The target is a ubiquitin-like protein, or possibly one domain of it. The binder, an antibody Fv, meets it at a site formed by several helices and an acidic loop.

Target sequence: MITAKTSSGFEIELDENIFRKDTELTEAMVFLDTDASGKCLFTAINHLLGPEGKKRLYEHLRTPEGTVALDDLAKAFGELVSCIKDGKNSASSPT

Starting design: VH: QVQLVQSGAEVQKPGASVKVSCKASGYDFDFYTMNWVRQATGQGLEWMGWMLHLIDKEGYAQKFQGRVTLTRNTSISTAYMELTSLRSEDTAVYYCATFYRKSFSDPTKKLYWGQGTLVTVSS VL: DIQLTQSPSSLSASVGDSVTITCRASQGDSDYFAWYQQRPGKVPEVLIYAVSNLASGVPSRFSGSGSGTDFTLTISSLQPEDVATYYCQKLDYNSRTFGQGTRLEIK

Predicted structure:
Amino acid sequence: MITAKTSSGFEIELDENIFRKDTELTEAMVFLDTDASGKCLFTAINHLLGPEGKKRLYEHLRTPEGTVALDDLAKAFGELVSCIKDGKNSASSPT
Amino acid sequence: QVQLVQSGAEVQKPGASVKVSCKASGYDFDFYTMNWVRQATGQGLEWMGWMLHLIDKEGYAQKFQGRVTLTRNTSISTAYMELTSLRSEDTAVYYCATFYRKSFSDPTKKLYWGQGTLVTVSS
Amino acid sequence: DIQLTQSPSSLSASVGDSVTITCRASQGDSDYFAWYQQRPGKVPEVLIYAVSNLASGVPSRFSGSGSGTDFTLTISSLQPEDVATYYCQKLDYNSRTFGQGTRLEIK
């Protein structure tokens, strides 16, 4: 597990091995570029964070008007995924 | 403002290898999936593989499995395609390509292609 | 890998005609399906993605439809600049296969 933090100040523990474990997450990420519906972003968030983590992220991003902006959500997702890459890169290598 | 700039033309002999580079700018190289596609003169498009650079994950067309390797250097936003055991049938223009959208709230998308790299395989 | 078969392989039509190009996939029912236009001497450009969505800057005379294994590109009111080869592509996790192409000419 690693601690991931977004530029907006959201913080969560993530499984640094999730991309090796969860094919549905990886598949959703590969299709982010071609998906017109937005389904792949929500699927990826659900798999990365789980239902509790997603709920926490939504409340963190919720505007005073009561909405969660799609671009804020996408930005937070990209930052959280990047933390897994950075944590992986900073981990001690047995080689 | 998105640009994909590929390495120059190559001439190779049968049995050799070639490595084509694709340097990206103007978008998040890590986040968007990149595709590699080739086209022989007067022929159709042939998909070779995709790579999602952020998570170092790739997929290959069955035809090229075992001969093609996709890699990247994220620090310089550069993708690489290496094709081994070259044959005359591998003579083609090789492209990197990526879909891009300005934001998720903008549903419109644009496909960006590199300028292409001619690889000629001849004895 | 998914096989894609386009029909027809070539066609000739007059300005103002409506033309239809079909693409049959060997399997799948995903909505990750795209159409491309390649004008002579140019790189391909996307026309349609996710079956029926127009890409940025594409004229409304282009439309896409289909589901399952059968997909269609329609060009209404054909224009001289529509001379090109058209490709379908099905985009899957393990395969992003192109069809063999359809060459369109103006009479």

All structures are modeled, and every verdict on binding is a prediction from those models rather than a measurement. Numbering runs sequentially along each chain. HC and LC mark the antibody's heavy and light chains; residues without either label belong to the target.

## Mutant 1

Q: Is HC F31H with LC Y32R a predicted gain or loss for binding?

A: Seemingly neither. In CDR-H1, HC His31 keeps Gly78 and trades the phenylalanine's contacts with Leu32 and Phe77 for a hydrogen bond to Ser82. In CDR-L1, LC Arg32 keeps Phe31 but loses Asp35. The start remains the running best.

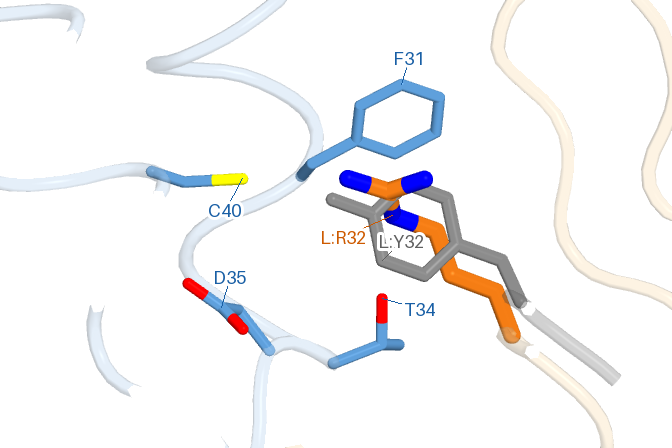
LC Y32R near Phe31 and Asp35, with the old side chain gray, the new one orange and target residues blue. The close-ups each come from a single predicted structure, whose polar contacts are dashed; some don't hold up in repeat predictions, and the text doesn't count them.

## Mutant 2

Q: Up, down or flat: predicted binding after HC D30S and HC F31W?

A: Flat. HC position 30 has no lasting contact either way. HC Trp31 covers Leu32, Phe77 and Gly78 just as phenylalanine does, so its larger ring appears to add little.

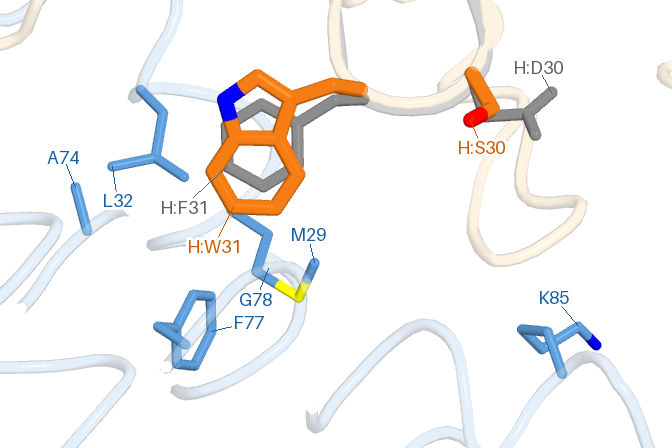
HC F31W and HC D30S near Leu32, Phe77 and Gly78.

## Mutant 3

Q: Would HC W50I with LC Y49H tighten or loosen the modeled grip?

A: Loosen it greatly. In CDR-H2, HC Trp50 rests against Val30, a contact the smaller isoleucine loses. HC Thr33 also loses its bond to the Val30 backbone, turning to Asp33. In the framework, LC His49 only grazes Ala36, where tyrosine sits snugly. Lost hydrophobic cover is a plausible cause.

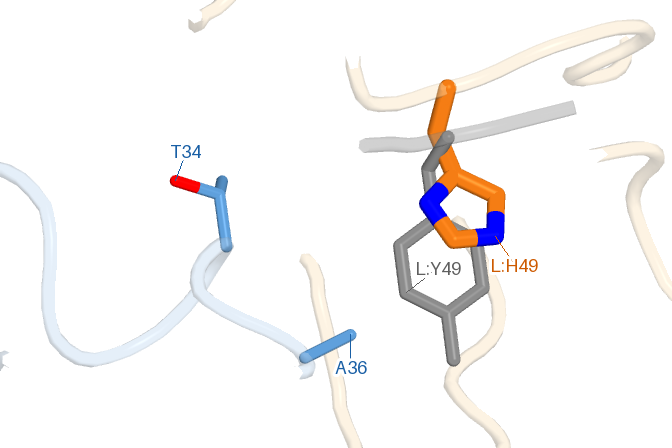
LC Y49H beside Thr34 and Ala36.

## Mutant 4

Q: Do LC Y32P and LC R96Y amount to a predicted gain or loss?

A: Seemingly a large loss. LC Pro32 gives up Phe31 and Asp35. In CDR-L3, LC Tyr96 reaches Phe31 but forfeits arginine's salt bridge to Asp33 and hydrogen bond to the Val30 backbone. Either substitution could be responsible, and proline may also distort its loop.

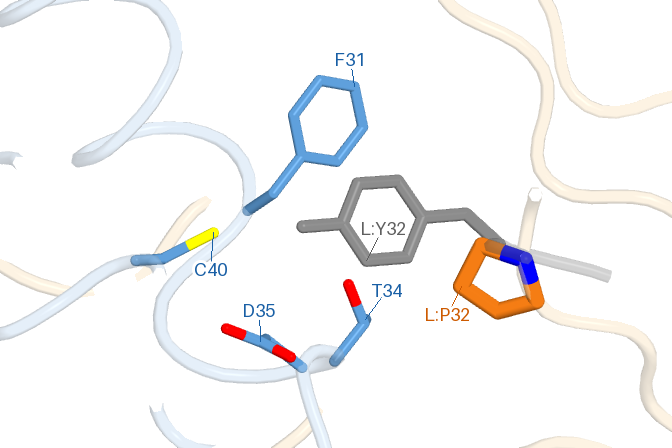
LC Y32P near Phe31 and Asp35.

## Mutant 5

Q: With LC Y32L and LC Y93N, is predicted binding up, down or flat?

A: Down. LC Tyr93, in CDR-L3, lies across Thr26, Glu27, Val30 and Phe31, whereas asparagine merely brushes Glu27 and Phe31. LC Leu32 retains Phe31 but not Asp35. A broad ring probably suits this helix face better than a small amide.

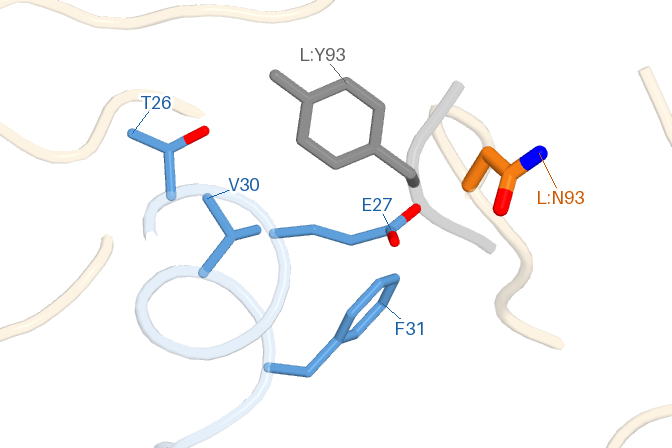
LC Y93N beside Thr26, Glu27, Val30 and Phe31.

## Mutant 6

Q: Are LC N53I and LC Y93K expected to tighten or loosen the grip?

A: Loosen it. LC Lys93 only skims Glu27 and Phe31, forming no salt bridge to compensate for the ring. In CDR-L2, LC Ile53 loses a faint contact with Ala36. In CDR-H3, HC Phe99 also slips off Asp33 and Thr34.

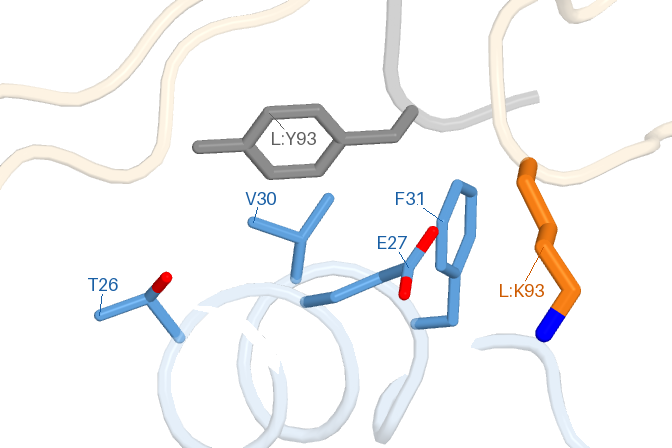
LC Y93K beside Thr26, Glu27, Val30 and Phe31.

## Mutant 7

Q: Is HC S105Y with LC Y93R a gain or a loss in the model?

A: Seemingly a loss. LC Arg93 forms a salt bridge with Glu27 but abandons Thr26, Val30 and Phe31. In CDR-H3, HC Tyr105 leans on Asp71 and bonds to the Leu70 backbone, replacing serine's hydrogen bonds to Asp71. The new interactions apparently fall short of the old.

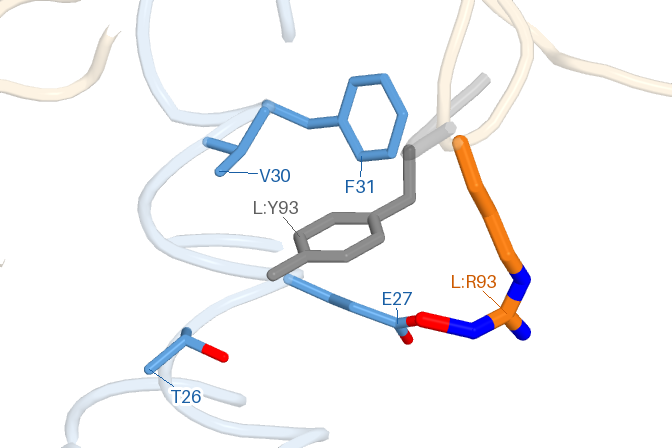
LC Y93R beside Thr26, Glu27, Val30 and Phe31.

## Mutant 8

Q: After HC F99V and HC K109R, does predicted binding go up, down or stay flat?

A: Flat. Both CDR-H3 positions lose their packing against Asp33 and Thr34, while HC Arg109 preserves lysine's hydrogen bonds to the Asp33 and Asp35 backbone. That packing may be dispensable, or offset by a new bond from HC Ser103 to Asp71.

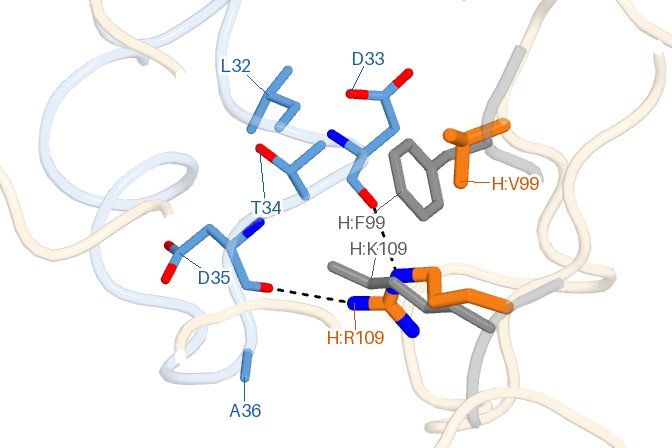
HC K109R and HC F99V near Asp33, Thr34 and Asp35.

## Mutant 9

Q: Would HC T33N with LC D92S tighten or loosen the predicted grip?

A: Neither, likely. In CDR-H1, HC Asn33 reproduces threonine's hydrogen bond to the Val30 backbone. LC position 92 stays on the fringe of Phe31 with either residue.

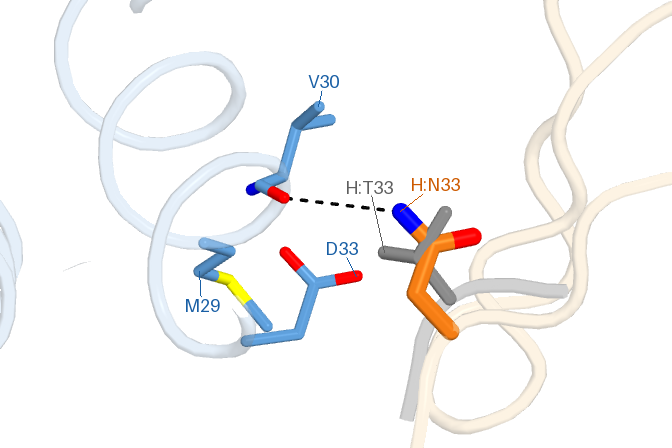
HC T33N near Met29, Val30 and Asp33.

## Mutant 10

Q: Is HC K109T with LC Y32R a predicted gain or loss?

A: Seemingly a gain, and this becomes the running best. HC Thr109 keeps only lysine's bond to the Asp33 backbone, and LC Arg32 keeps Phe31 but not Asp35. HC Tyr32 now meets Asp33, while LC Arg96 loses its salt bridge and hydrogen bond. With so much lost, the contacts do not explain the improvement.

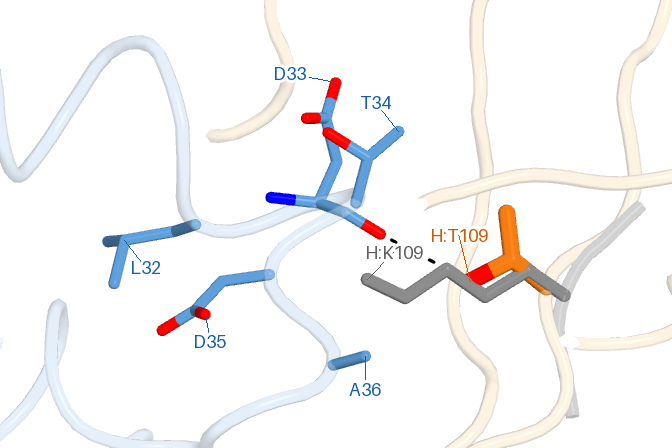
HC K109T near Asp33, Thr34 and Asp35.

## Mutant 11

Q: Up, down or flat: modeled binding after HC T33V and HC F104Y?

A: Up, and both substitutions join the running best. In CDR-H3, HC Tyr104 retains phenylalanine's seat among Leu32, Leu41, Leu70 and Ala74, adding hydrogen bonds to Asp35 and the backbones of Gly38 and Leu41. This hydrophobic pocket seems to welcome a hydroxyl. HC Val33 exchanges a hydrogen bond for nonpolar contact with Val30 and may also contribute.

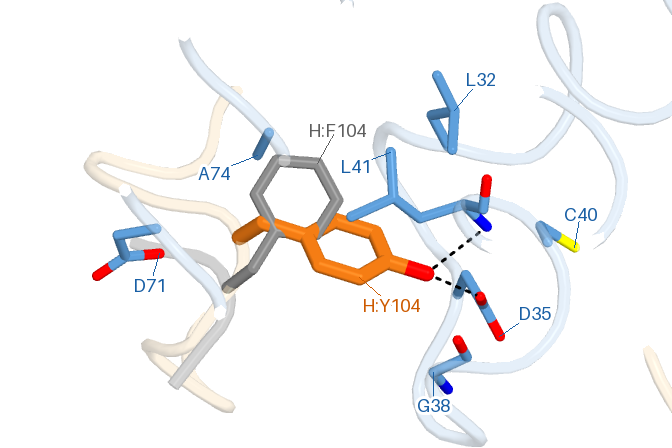
HC F104Y among Leu32, Asp35, Gly38, Leu41 and Ala74.

## Mutant 12

Q: Should HC Y32H with HC L54I tighten or loosen the computed grip?

A: Tighten it, giving a new running best. In CDR-H1, HC His32 adds a hydrogen bond to tyrosine's contact with Asp33. In CDR-H2, HC Ile54 keeps leucine's hold on Val81 and also reaches Lys85. Either could help, as could a new backbone bond from HC Arg101 to Asp33, though HC Tyr104 loses its bond to Leu41.

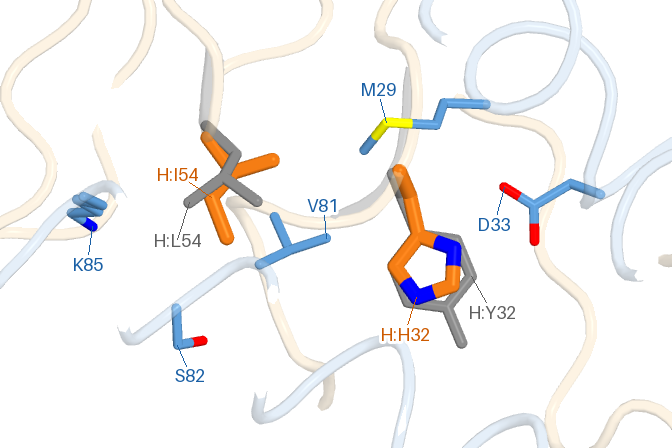
HC L54I and HC Y32H near Asp33, Val81 and Lys85.

## Mutant 13

Q: Are HC Y100I and LC R96F a predicted gain or loss together?

A: Seemingly a wash. HC position 100 only grazes Asp33 either way. LC Phe96 settles against Phe31, and since the arginine it replaces now just brushes Val30 and Phe31, there is probably little to lose.

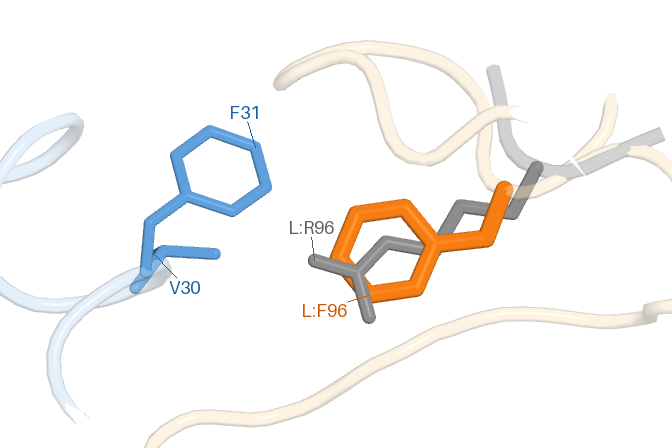
LC R96F beside Val30 and Phe31.

## Mutant 14

Q: With HC F31H and LC R96F, is expected binding up, down or flat?

A: Flat. HC His31 keeps Gly78 and swaps Val81 for a hydrogen bond to Ser82, while LC Phe96 again meets Phe31. Both positions appear tolerant, and neither substitution is kept.

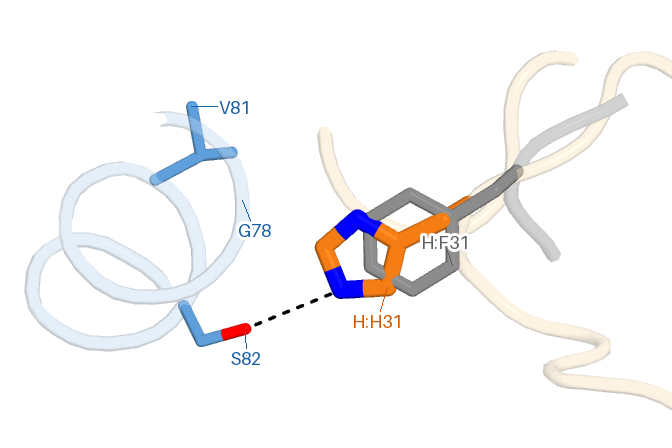
HC F31H near Gly78, Val81 and Ser82.

## Mutant 15

Q: Would LC R32G with LC Y93T tighten or loosen the modeled grip?

A: Loosen it. LC Gly32 has no side chain to cover Phe31. LC Thr93 keeps Glu27 but loses tyrosine's contact with Val30 and hydrogen bond to Thr26. Shrinking both residues presumably leaves this helix too exposed.

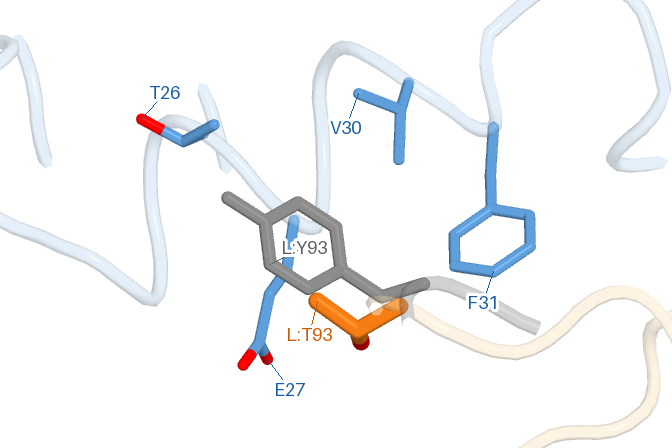
LC Y93T beside Thr26, Glu27 and Val30.

## Mutant 16

Q: Is HC Y104I with LC Y93H a predicted gain or loss?

A: Seemingly a loss. HC Ile104 still meets Leu41 and Leu70, but loses Leu32 and the hydrogen bonds to Asp35, Gly38 and Asp71. LC His93 only skims the helix that tyrosine grips. Either lost tyrosine could account for the drop.

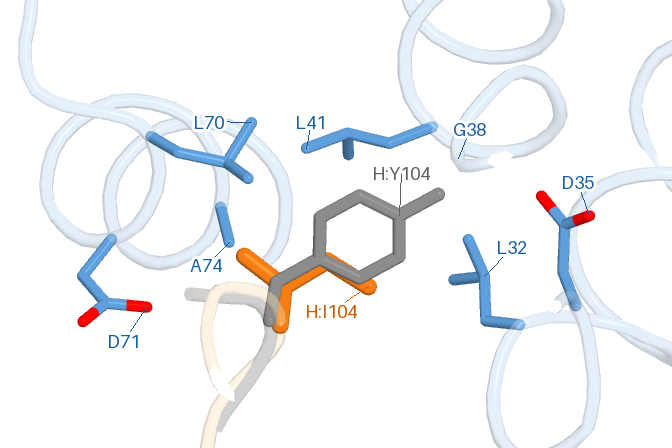
HC Y104I among Leu32, Asp35, Gly38, Leu41 and Leu70.

## What the predictions favor

The overall best is mutant 12, predicted to bind far better than the start, with a confidently modeled interface. It carries HC Y32H, T33V, L54I, F104Y and K109T, plus LC Y32R.

Final design: VH: QVQLVQSGAEVQKPGASVKVSCKASGYDFDFHVMNWVRQATGQGLEWMGWMLHIIDKEGYAQKFQGRVTLTRNTSISTAYMELTSLRSEDTAVYYCATFYRKSYSDPTTKLYWGQGTLVTVSS VL: DIQLTQSPSSLSASVGDSVTITCRASQGDSDRFAWYQQRPGKVPEVLIYAVSNLASGVPSRFSGSGSGTDFTLTISSLQPEDVATYYCQKLDYNSRTFGQGTRLEIK

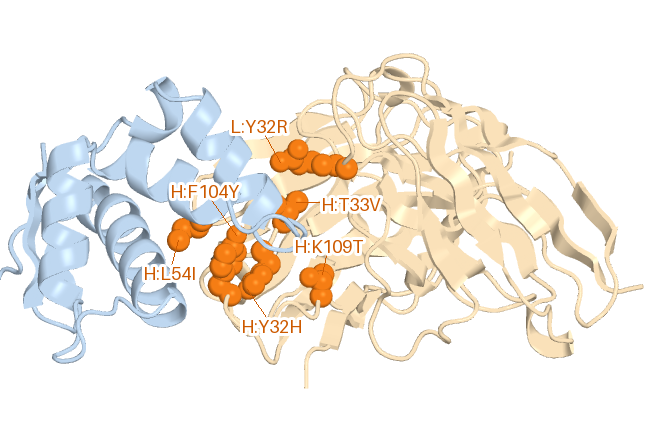
The final complex, with the target pale blue, the binder pale orange and side chains that differ from the start as orange spheres.

Because substitutions come in pairs, each position's role is an inference. The predictions favor tyrosine at HC 104, filling the pocket of Leu32, Leu41 and Leu70 while bonding to Asp35 and Gly38. Beside it, a small polar HC Ser105 holds Asp71. They also favor tyrosine at LC 93, spanning Thr26, Glu27 and Val30: every mutant that replaces it fares worse.

Val30 and Met29 appear to want nonpolar cover from HC Trp50, HC Val33 and HC Leu52, as does Val81 from HC Ile54. The Asp33 loop suits hydrogen-bonding partners, namely HC His32, HC Arg101 and HC Thr109. LC 32 seems to need a side chain long enough to reach Phe31, while HC 31 accepts various aromatic rings.

The changes to avoid are shrinking HC Trp50 or HC Tyr104, placing proline or glycine at LC 32, and trading the LC Tyr93 ring for a positive charge, even one that pairs with Glu27.